# Editing a nanobody against a RelE/ParE family toxin

The target is a type II toxin-antitoxin system RelE/ParE family toxin from Bacillota: MENLKQYKVIVSDKAREALGEIIAYIAADSLQNAQSIKADIIKAIRSLSVLPERAPFLDGEFIPYNKYRKLVISKRFLVIYQFKDETVYVDYVIDCRQDYQWLIK

The starting binder is a 124-residue nanobody: QVQLQESGGGLVQAGGSLRLSCAASGRTSSIKGIGWFRQAPGKEREFVATVHLLVGLAVYADFVKGRFTLSRDNAKNMVYLQMNSLKPEDTAVYYCGATVRYRILRDPEDADYWGQGTQVTVSS

Structure prediction before any mutation:
């Protein structure tokens, strides 16, 4: 296996708070869905230790150009991150409440 | 704890423009999103546009079709809705809503605070 650069992944306090809030909200309706979504988001965050440049930039009229990248989980949740040197910084997690592709069209 | 006040509504002819303002006061540091909703007589309050203040992600309802544009002044805790090419079907009371949650403010249920509303009337 080729040596791939490994990044340290650091999750911000805001991203941790957001994940907790999102999972609690879903759990009030379905604990099983909440656990599944939590696992998916955590897996996506951990995957950023390798090839973090694979995800597209987050674009928008109030978003700094070429600063944030995004992962879309289950078509609905955004993991918003940056990376520099040998570290990935997960800055935000957001529940879009619907299919993200419909939001940005 | 948070107060929202809309302004800028009024009567305008079809094809005209209005700029709505939403002023937030109180514990504004807790606000994570501000959005515009509208309600015509006999209808449910419906989503128009929202911006997530932490990230800057802006979302517009499909019926906007580029006619409405959000802008904001963080120093003044103001969010604006520029409404161009107005149509009679845009006639409604426009409400500013705010959320303290890490969810996109798209549904009325996600707003933790509401303003009193401002009337927009578009005539032929």
């Amino acid at each position: 296996m080729e040596n791939l650069k490994q990044y340290k992944v650091i999750v911000s306090d805001k991203a941790r708070e957001a994940l907790g809030e999102i999972i609690a909200y879903i759990a009030a309706d379905s604990l099983q869905n909440a656990q599944s979504i939590k696992a998916d988001i955590i897996k996506a965050i951990r995957s950023l230790s390798v090839l973090p440049e694979r995800a597209p930039f987050l674009d928008g009229e109030f978003i700094p150009y070429n600063k944030y990248r995004k992962l879309v989980i289950s078509k609905r949740f955004l993991v918003i991150y940056q990376f520099k040197d040998e570290t990935v910084y997960v800055d935000y997690v957001i529940d879009c409440r619907q299919d993200y592709q419909w939001l940005i069209k | 704890q948070v107060q929202l006040q809309e302004s800028g509504g009024g009567l305008v002819q079809a094809g005209g423009s209005l700029r709505l303002s939403c002023a937030a006061s109180g514990r504004t540091s807790s606000i994570k999103g501000i959005g515009w909703f509208r309600q015509a007589p006999g209808k449910e309050r419906e989503f128009v546009a929202t911006v997530h203040l932490l990230v800057g992600l802006a979302v517009y309802a499909d019926f906007v079709k580029g006619r409405f544009t959000l802008s904001r002044d963080n120093a003044k805790n103001m969010v604006y809705l520029q409404m161009n090419s107005l149509k009679p079907e845009d006639t409604a009371v426009y409400y500013c809503g705010a959320t303290v949650r890490y969810r996109i403010l798209r549904d009325p249920e996600d707003a933790d605070y509401w303003g009193q509303g401002t009337q927009v009337t578009v005539s032929s």

Residues are numbered sequentially along each chain, not by an antibody scheme. Every structure and binding effect described here is a computational prediction, not a measurement.

The nanobody's CDR2 loop meets a largely hydrophobic surface formed by target Phe62, Ile80, Tyr92 and Ile94. Its CDR3 loop runs along target Ile94 to Arg97 and reaches the helix bearing Glu17, Ala18, Glu21 and Tyr25. Each trial edits the parent sequence, meaning the best design so far, and is compared with it.

Trial 1. Ile104Glu ranks far worse than the parent sequence. Binder Ile104, in CDR3, rests against target Ile94 and Cys96 while its backbone hydrogen-bonds to that of Asp95. The variant cannot be placed reliably on the target, so its contacts are unknown. A likely cause is the cost of burying a carboxylate against nonpolar side chains, and the edit is dropped.

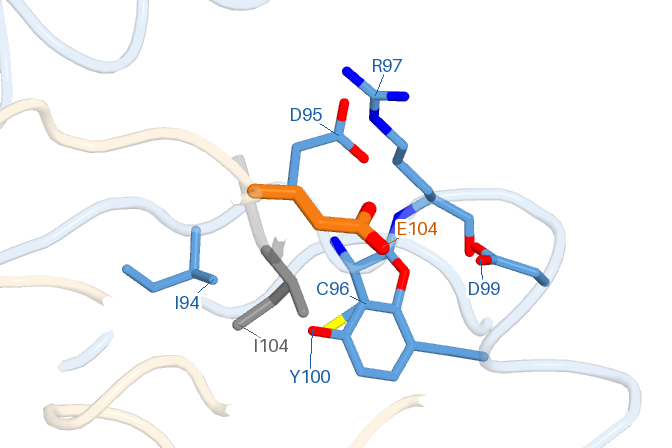
Ile104Glu is shown near target Ile94, Asp95 and Cys96, with the old side chain gray, the new one orange and target residues blue. Throughout, dashed lines are the polar contacts of just the one model drawn; some don't hold up in repeat predictions, and the text doesn't count them.

Trial 2. Gly56Val with Tyr102Phe gives a large predicted loss. Binder Gly56, in CDR2, only grazes target Phe62 and Ile63. Binder Tyr102, in CDR3, lies across target Glu17, Ala18 and Glu21 and hydrogen-bonds to Glu17. Phenylalanine lacks the hydroxyl for that bond, while valine restricts a backbone that glycine leaves flexible. Either could explain why no dependable complex emerges, and neither is kept.

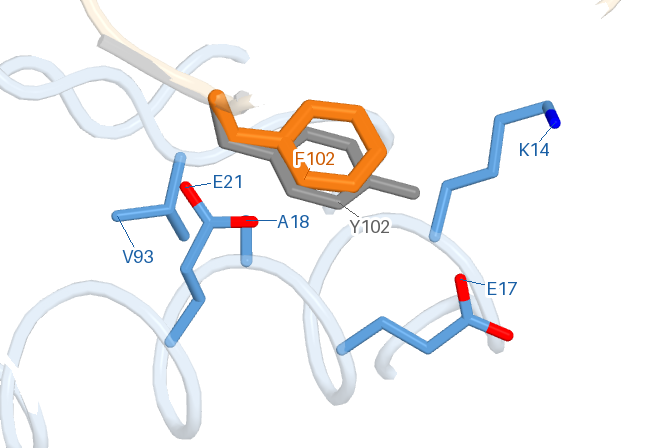
Tyr102Phe is laid onto the parent's pose beside target Glu17, Ala18 and Glu21.

Trial 3. Leu54Val and Arg103Asp together come out far behind in the prediction and are discarded. Binder Leu54, in CDR2, leans on target Tyr92 and makes a backbone hydrogen bond to it. Binder Arg103, in CDR3, touches target Tyr25, Asp95 and Arg97. Aspartate would remove the like-charge pairing with Arg97 but might create another with Asp95, and valine shortens the reach toward Tyr92. The variant's placement is too uncertain to check either idea.

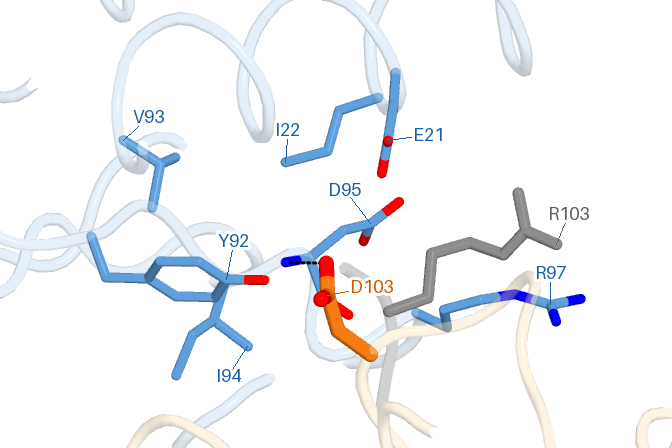
Arg103Asp appears with target Glu21, Asp95 and Arg97.

Trial 4. The pair Tyr102Pro and Arg103Pro is strongly disfavored by the calculation, leaving the parent sequence in place. Besides contacting the target helix, binder Tyr102 forms a main-chain hydrogen bond with target Asp95, which binder Arg103 also touches. Proline has no amide hydrogen and a constrained backbone, so two in succession probably distort this stretch as well as removing its large side chains. No clear binding mode results.

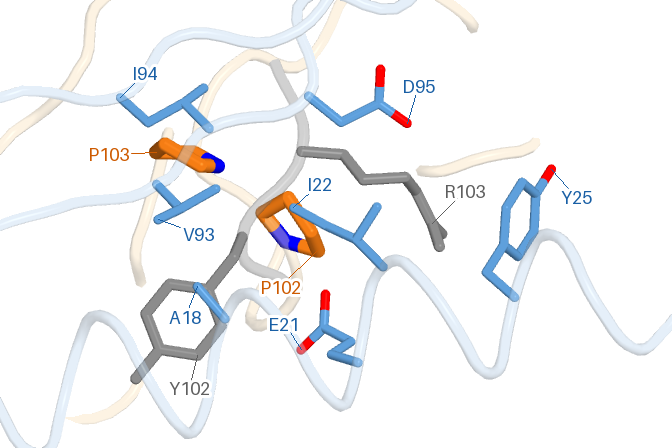
Tyr102Pro and Arg103Pro are overlaid on the parent's pose near target Glu21, Tyr25 and Asp95.

Trial 5. Val55Met plus Tyr102Val is predicted to destabilize the complex greatly and is not retained. Binder Val55, in CDR2, nestles among target Ile80, Tyr92 and Ile94, where methionine may be too long. Valine at binder position 102 offers the target helix neither a ring nor a hydroxyl. With two edits and no trustworthy structure, the loss cannot be apportioned.

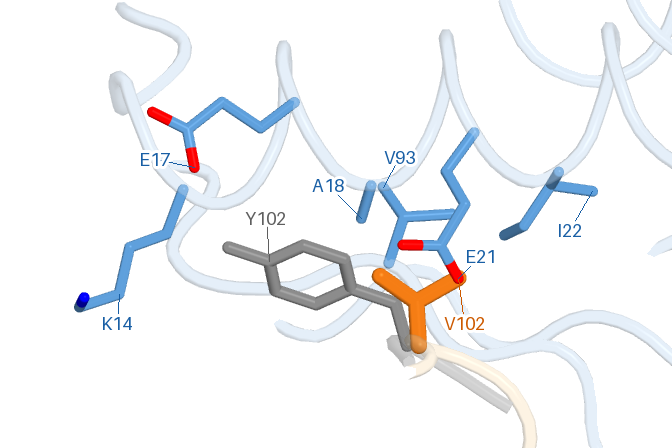
Tyr102Val is superimposed on the parent's pose beside target Glu17, Ala18 and Glu21.

Trial 6. Leu54Phe with Gly56Glu ranks far worse, and the parent sequence stands. The variant has no well-defined position on the target. Judging from the old contacts, phenylalanine may crowd target Tyr92 where leucine fits, while glutamate brings bulk and charge near target Phe62 and Ile63, which offer no compensating charge.

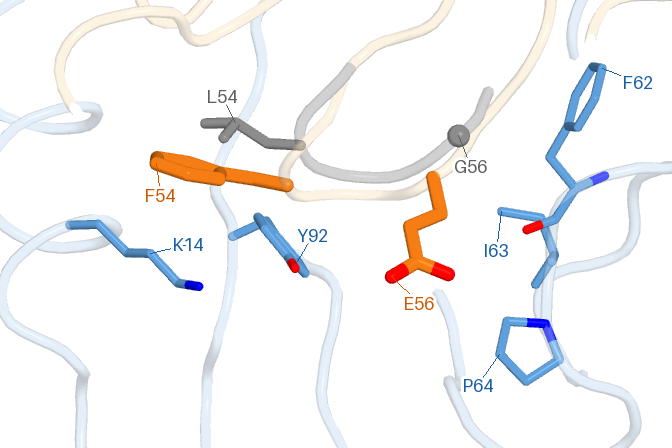
Leu54Phe and Gly56Glu are drawn with target Phe62, Ile63 and Tyr92.

Trial 7. Combining Val55Met and Val59Asp produces a large predicted loss, with no reliable bound arrangement. Binder Val59, in CDR2, has no persistent target contact, so aspartate there might act through loop shape or charge. Methionine may fit poorly among target Ile80, Tyr92 and Ile94, but here, as in trial 5, a second edit obscures its effect. Both are set aside.

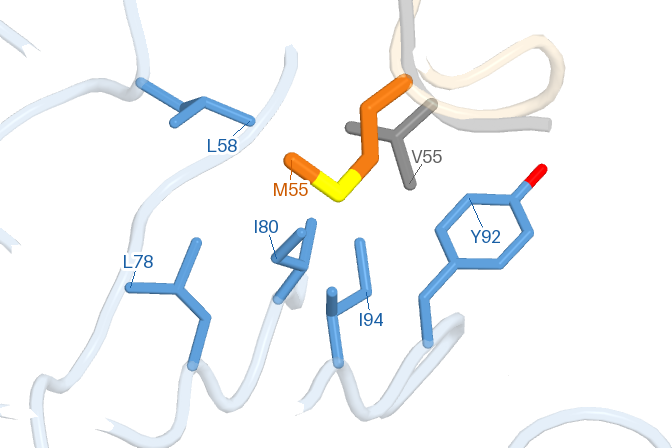
Val55Met is laid onto the parent's pose among target Ile80, Tyr92 and Ile94.

Trial 8. Val51Ser and Val59Ile come out far behind and are not carried forward. Binder Val51, in CDR2, joins binder Ala58 and Leu70 around target Phe62. A small polar serine would plausibly cover that ring less well. The edit at position 59 looks milder, but it is not tested separately, and the variant's contacts are unresolved.

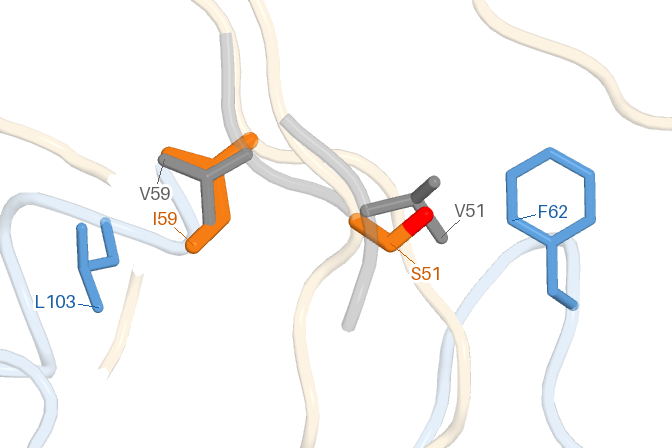
Val51Ser and Val59Ile are overlaid on the parent's pose with target Phe62 and Leu103.

Trial 9. Leu57Phe ranks worse than the parent sequence. Binder Leu57, in CDR2, only brushes target Ile63 and Leu78. Phenylalanine settles against target Ile63, Ile94 and Trp102, and binder Val55 gains contact with Ile63. These added contacts do not explain the loss, a reminder that a fuller interface need not rank better. Leucine stays.

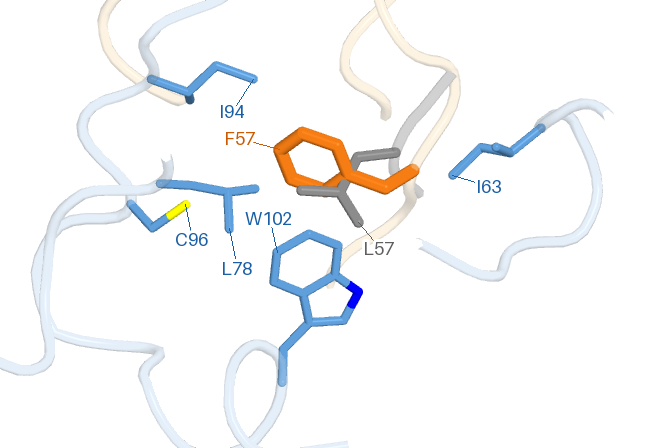
Leu57Phe is shown among target Ile63, Leu78, Ile94 and Trp102.

Trial 10. Arg101Ser with Tyr102Glu is heavily disfavored, so neither edit is adopted. Binder Arg101, in CDR3, makes only glancing contact with target Glu21, whereas Tyr102 lies directly on the helix. The variant yields no credible placement, but a glutamate between target Glu17 and Glu21 would be expected to meet repulsion, and losing the neighboring arginine could compound it.

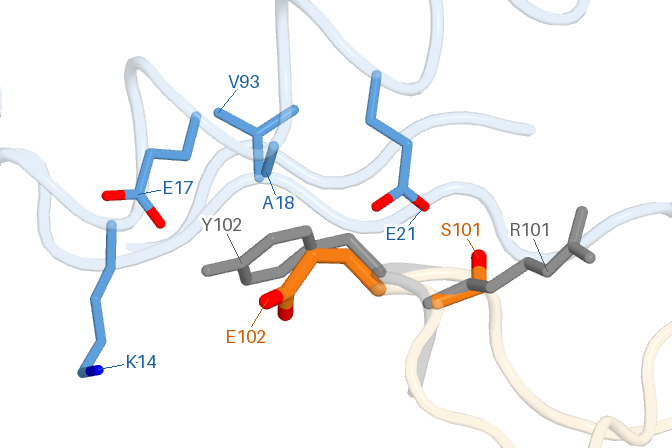
Arg101Ser and Tyr102Glu are superimposed on the parent's pose near target Glu17 and Glu21.

Trial 11. Leu54Ile and Tyr102Phe bring a large predicted loss, and the parent sequence is unchanged. Both edits look conservative, yet the bound geometry becomes uncertain. Isoleucine branches closer to the backbone, which may alter the fit on target Tyr92, and phenylalanine cannot hydrogen-bond to target Glu17. Together with trial 2, this suggests that the tyrosine hydroxyl matters, though neither trial isolates it.

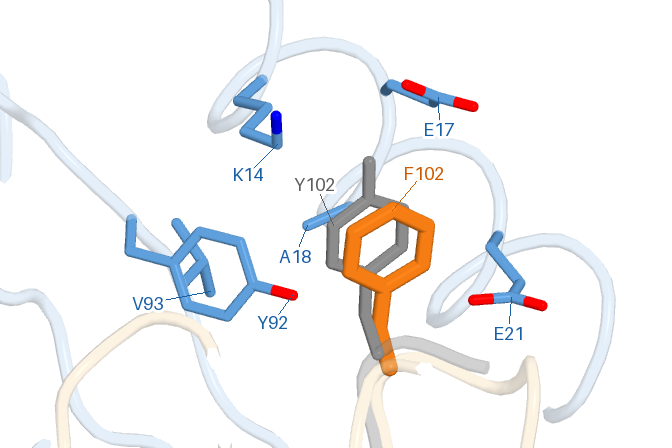
Tyr102Phe appears with target Glu17, Ala18, Glu21 and Tyr92.

Trial 12. His52Asp plus Tyr102Gly ranks far worse and is dropped. Binder His52, in CDR2, rests on target Ile94, so aspartate would put a charge beside a hydrophobic group. Glycine removes the entire side chain that covers the target helix and may loosen CDR3. No dependable structure is available to separate these possibilities.

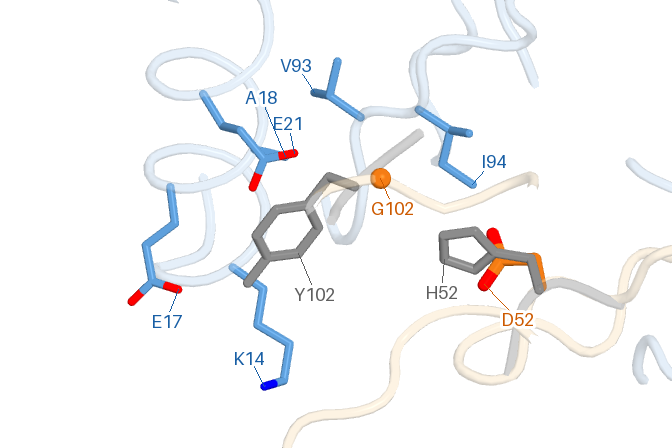
His52Asp and Tyr102Gly are laid onto the parent's pose with target Glu17, Glu21 and Ile94.

Trial 13. Together, Tyr102Glu and Ile104Arg are predicted to destabilize the complex severely. The new contacts cannot be assigned, but both charges appear mismatched to the old surroundings: glutamate would face acidic target Glu17 and Glu21, and arginine would replace a compact hydrophobic group on target Ile94 and Cys96. The parent sequence carries on.

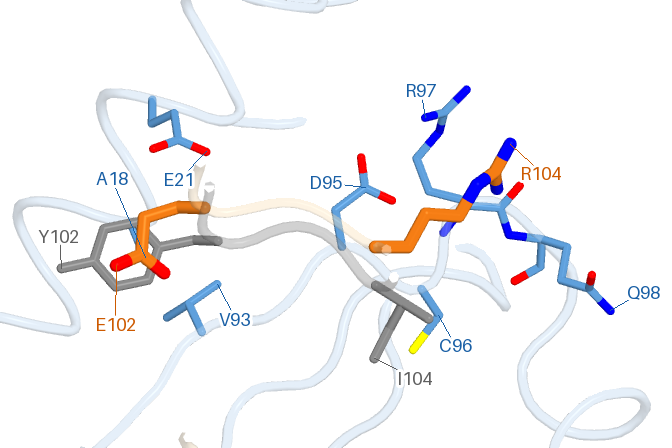
Tyr102Glu and Ile104Arg are overlaid on the parent's pose near target Glu21, Cys96 and Arg97.

Trial 14. Val59Ser with Tyr102Lys comes out far behind, without a settled binding mode, and is discarded. Lysine might seem a good partner for target Glu17 and Glu21, but it lacks the flat surface that tyrosine lays on the helix. Shape may therefore count for more than charge here, although serine could also contribute, despite binder Val59 having no lasting target contact.

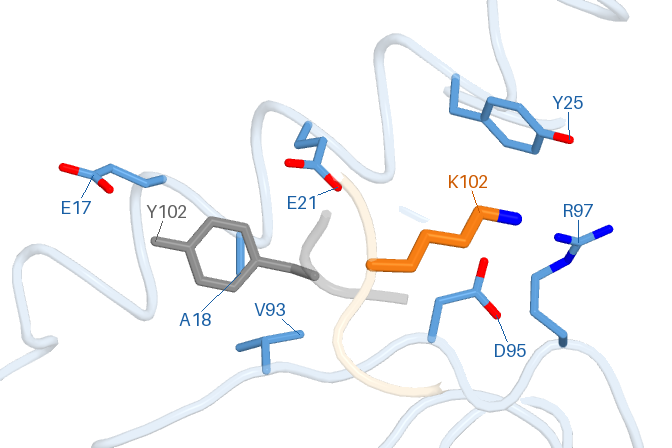
Tyr102Lys is superimposed on the parent's pose beside target Glu17, Glu21 and Asp95.

Trial 15. Ala58Leu and Ile104Pro are strongly disfavored as a pair, and neither is kept. Binder Ala58, in CDR2, sits against target Phe62, where leucine may lack room. Proline at binder position 104 could disrupt both the backbone pairing with target Asp95 and the packing on Ile94 and Cys96. Both readings rest on the parent, since the variant's position is uncertain.

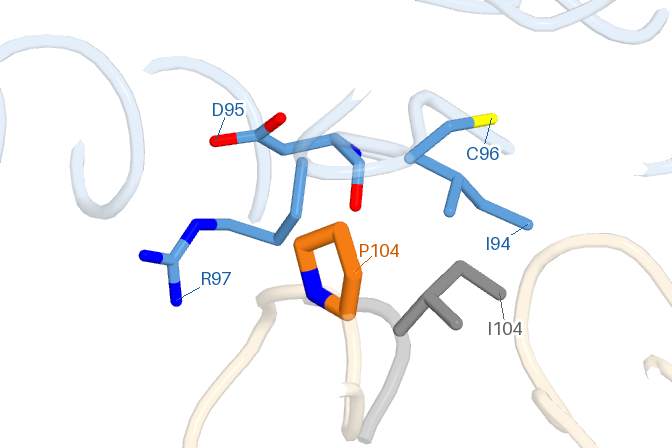
Ile104Pro is laid onto the parent's pose along target Ile94, Asp95, Cys96 and Arg97.

Trial 16. Val55Ile with Arg103Met comes out ahead in the prediction and becomes the parent sequence. Binder Ile55 keeps valine's contacts with target Ile80 and Tyr92, and trades Ile94 for Tyr68. Binder Met103 stays against target Asp95 and Arg97 without arginine's positive charge. Binder Arg101 takes over the contact with target Tyr25, and binder Leu54 loses its backbone hydrogen bond to Tyr92. Better hydrophobic filling or reduced repulsion could explain the gain, although Arg101 now approaches target Arg97 itself. Neither edit can be credited alone.

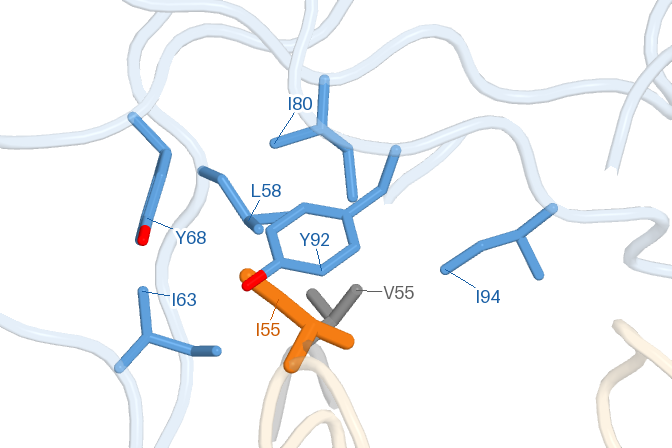
Val55Ile is shown among target Tyr68, Ile80, Tyr92 and Ile94.

Trial 17. His52Asn gives a large predicted gain over the new parent sequence and is kept. Histidine presses against target Ile94, whereas asparagine hardly reaches it. Elsewhere, binder Ile55 gains contact with target Ile63, binder Val59 with target Leu103, and binder Tyr102 with target Ile22, while binder Leu57 loses contact with target Trp102. A smaller, neutral residue may let both loops seat more closely. Aspartate is similar in size, but in trial 12 it carries a charge and comes with Tyr102Gly.

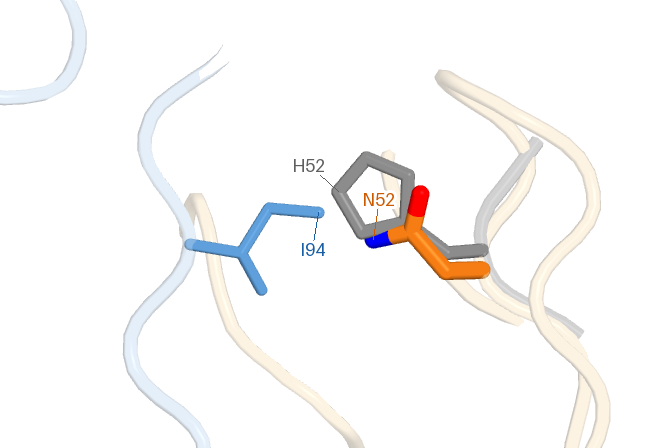
His52Asn is drawn beside target Ile94.

The best design overall carries His52Asn, Val55Ile and Arg103Met, ranks far better than the start, and has a confidently predicted interface.

Its sequence is: QVQLQESGGGLVQAGGSLRLSCAASGRTSSIKGIGWFRQAPGKEREFVATVNLLIGLAVYADFVKGRFTLSRDNAKNMVYLQMNSLKPEDTAVYYCGATVRYMILRDPEDADYWGQGTQVTVSS

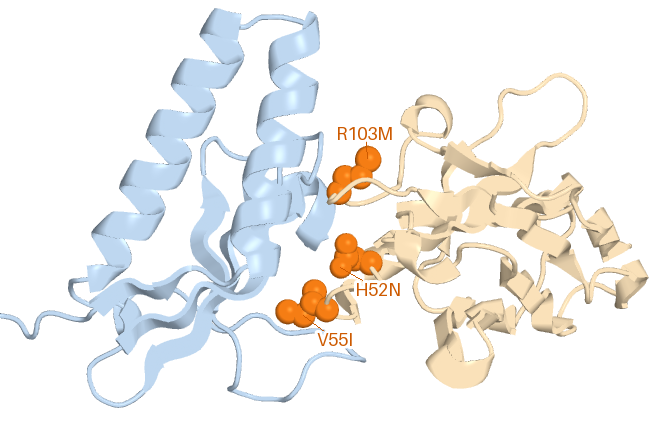
The whole final complex shows the target in pale blue and the binder in pale orange, with the side chains from His52Asn, Val55Ile and Arg103Met as orange spheres.

The predictions favor a binder that covers this target's hydrophobic surface with closely fitted aliphatic side chains. Binder Val51, Ala58 and Leu70 surround target Phe62, binder Leu54 meets Tyr92, and binder Ile55 lies among Ile63, Tyr68, Ile80 and Tyr92. At binder position 52, a small neutral amide is favored over histidine, the only gain traced to a single edit.

In CDR3, the favored design pairs the backbones of Tyr102 and Ile104 with target Asp95. Position 102 appears to need a ring and hydroxyl for the target helix, though every replacement comes with another edit. Position 104 appears to need a hydrophobic side chain, and uncharged methionine is accommodated at 103. Nearby, binder Arg106 rests on target Gln98, Trp102 and Leu103. Polar contacts complete the modelled interface: binder Tyr60 and Arg101 hydrogen-bond to target Glu61 and Tyr25, and binder Asp62 and Asp110 form salt bridges with target Lys105 and Arg97, respectively.

Single edits argue against an acid at binder position 104 and phenylalanine at 57. Less directly, paired edits argue against replacing Tyr102 or Leu54, putting proline at positions 102 to 104, enlarging Gly56, and adding acidic residues to CDR2.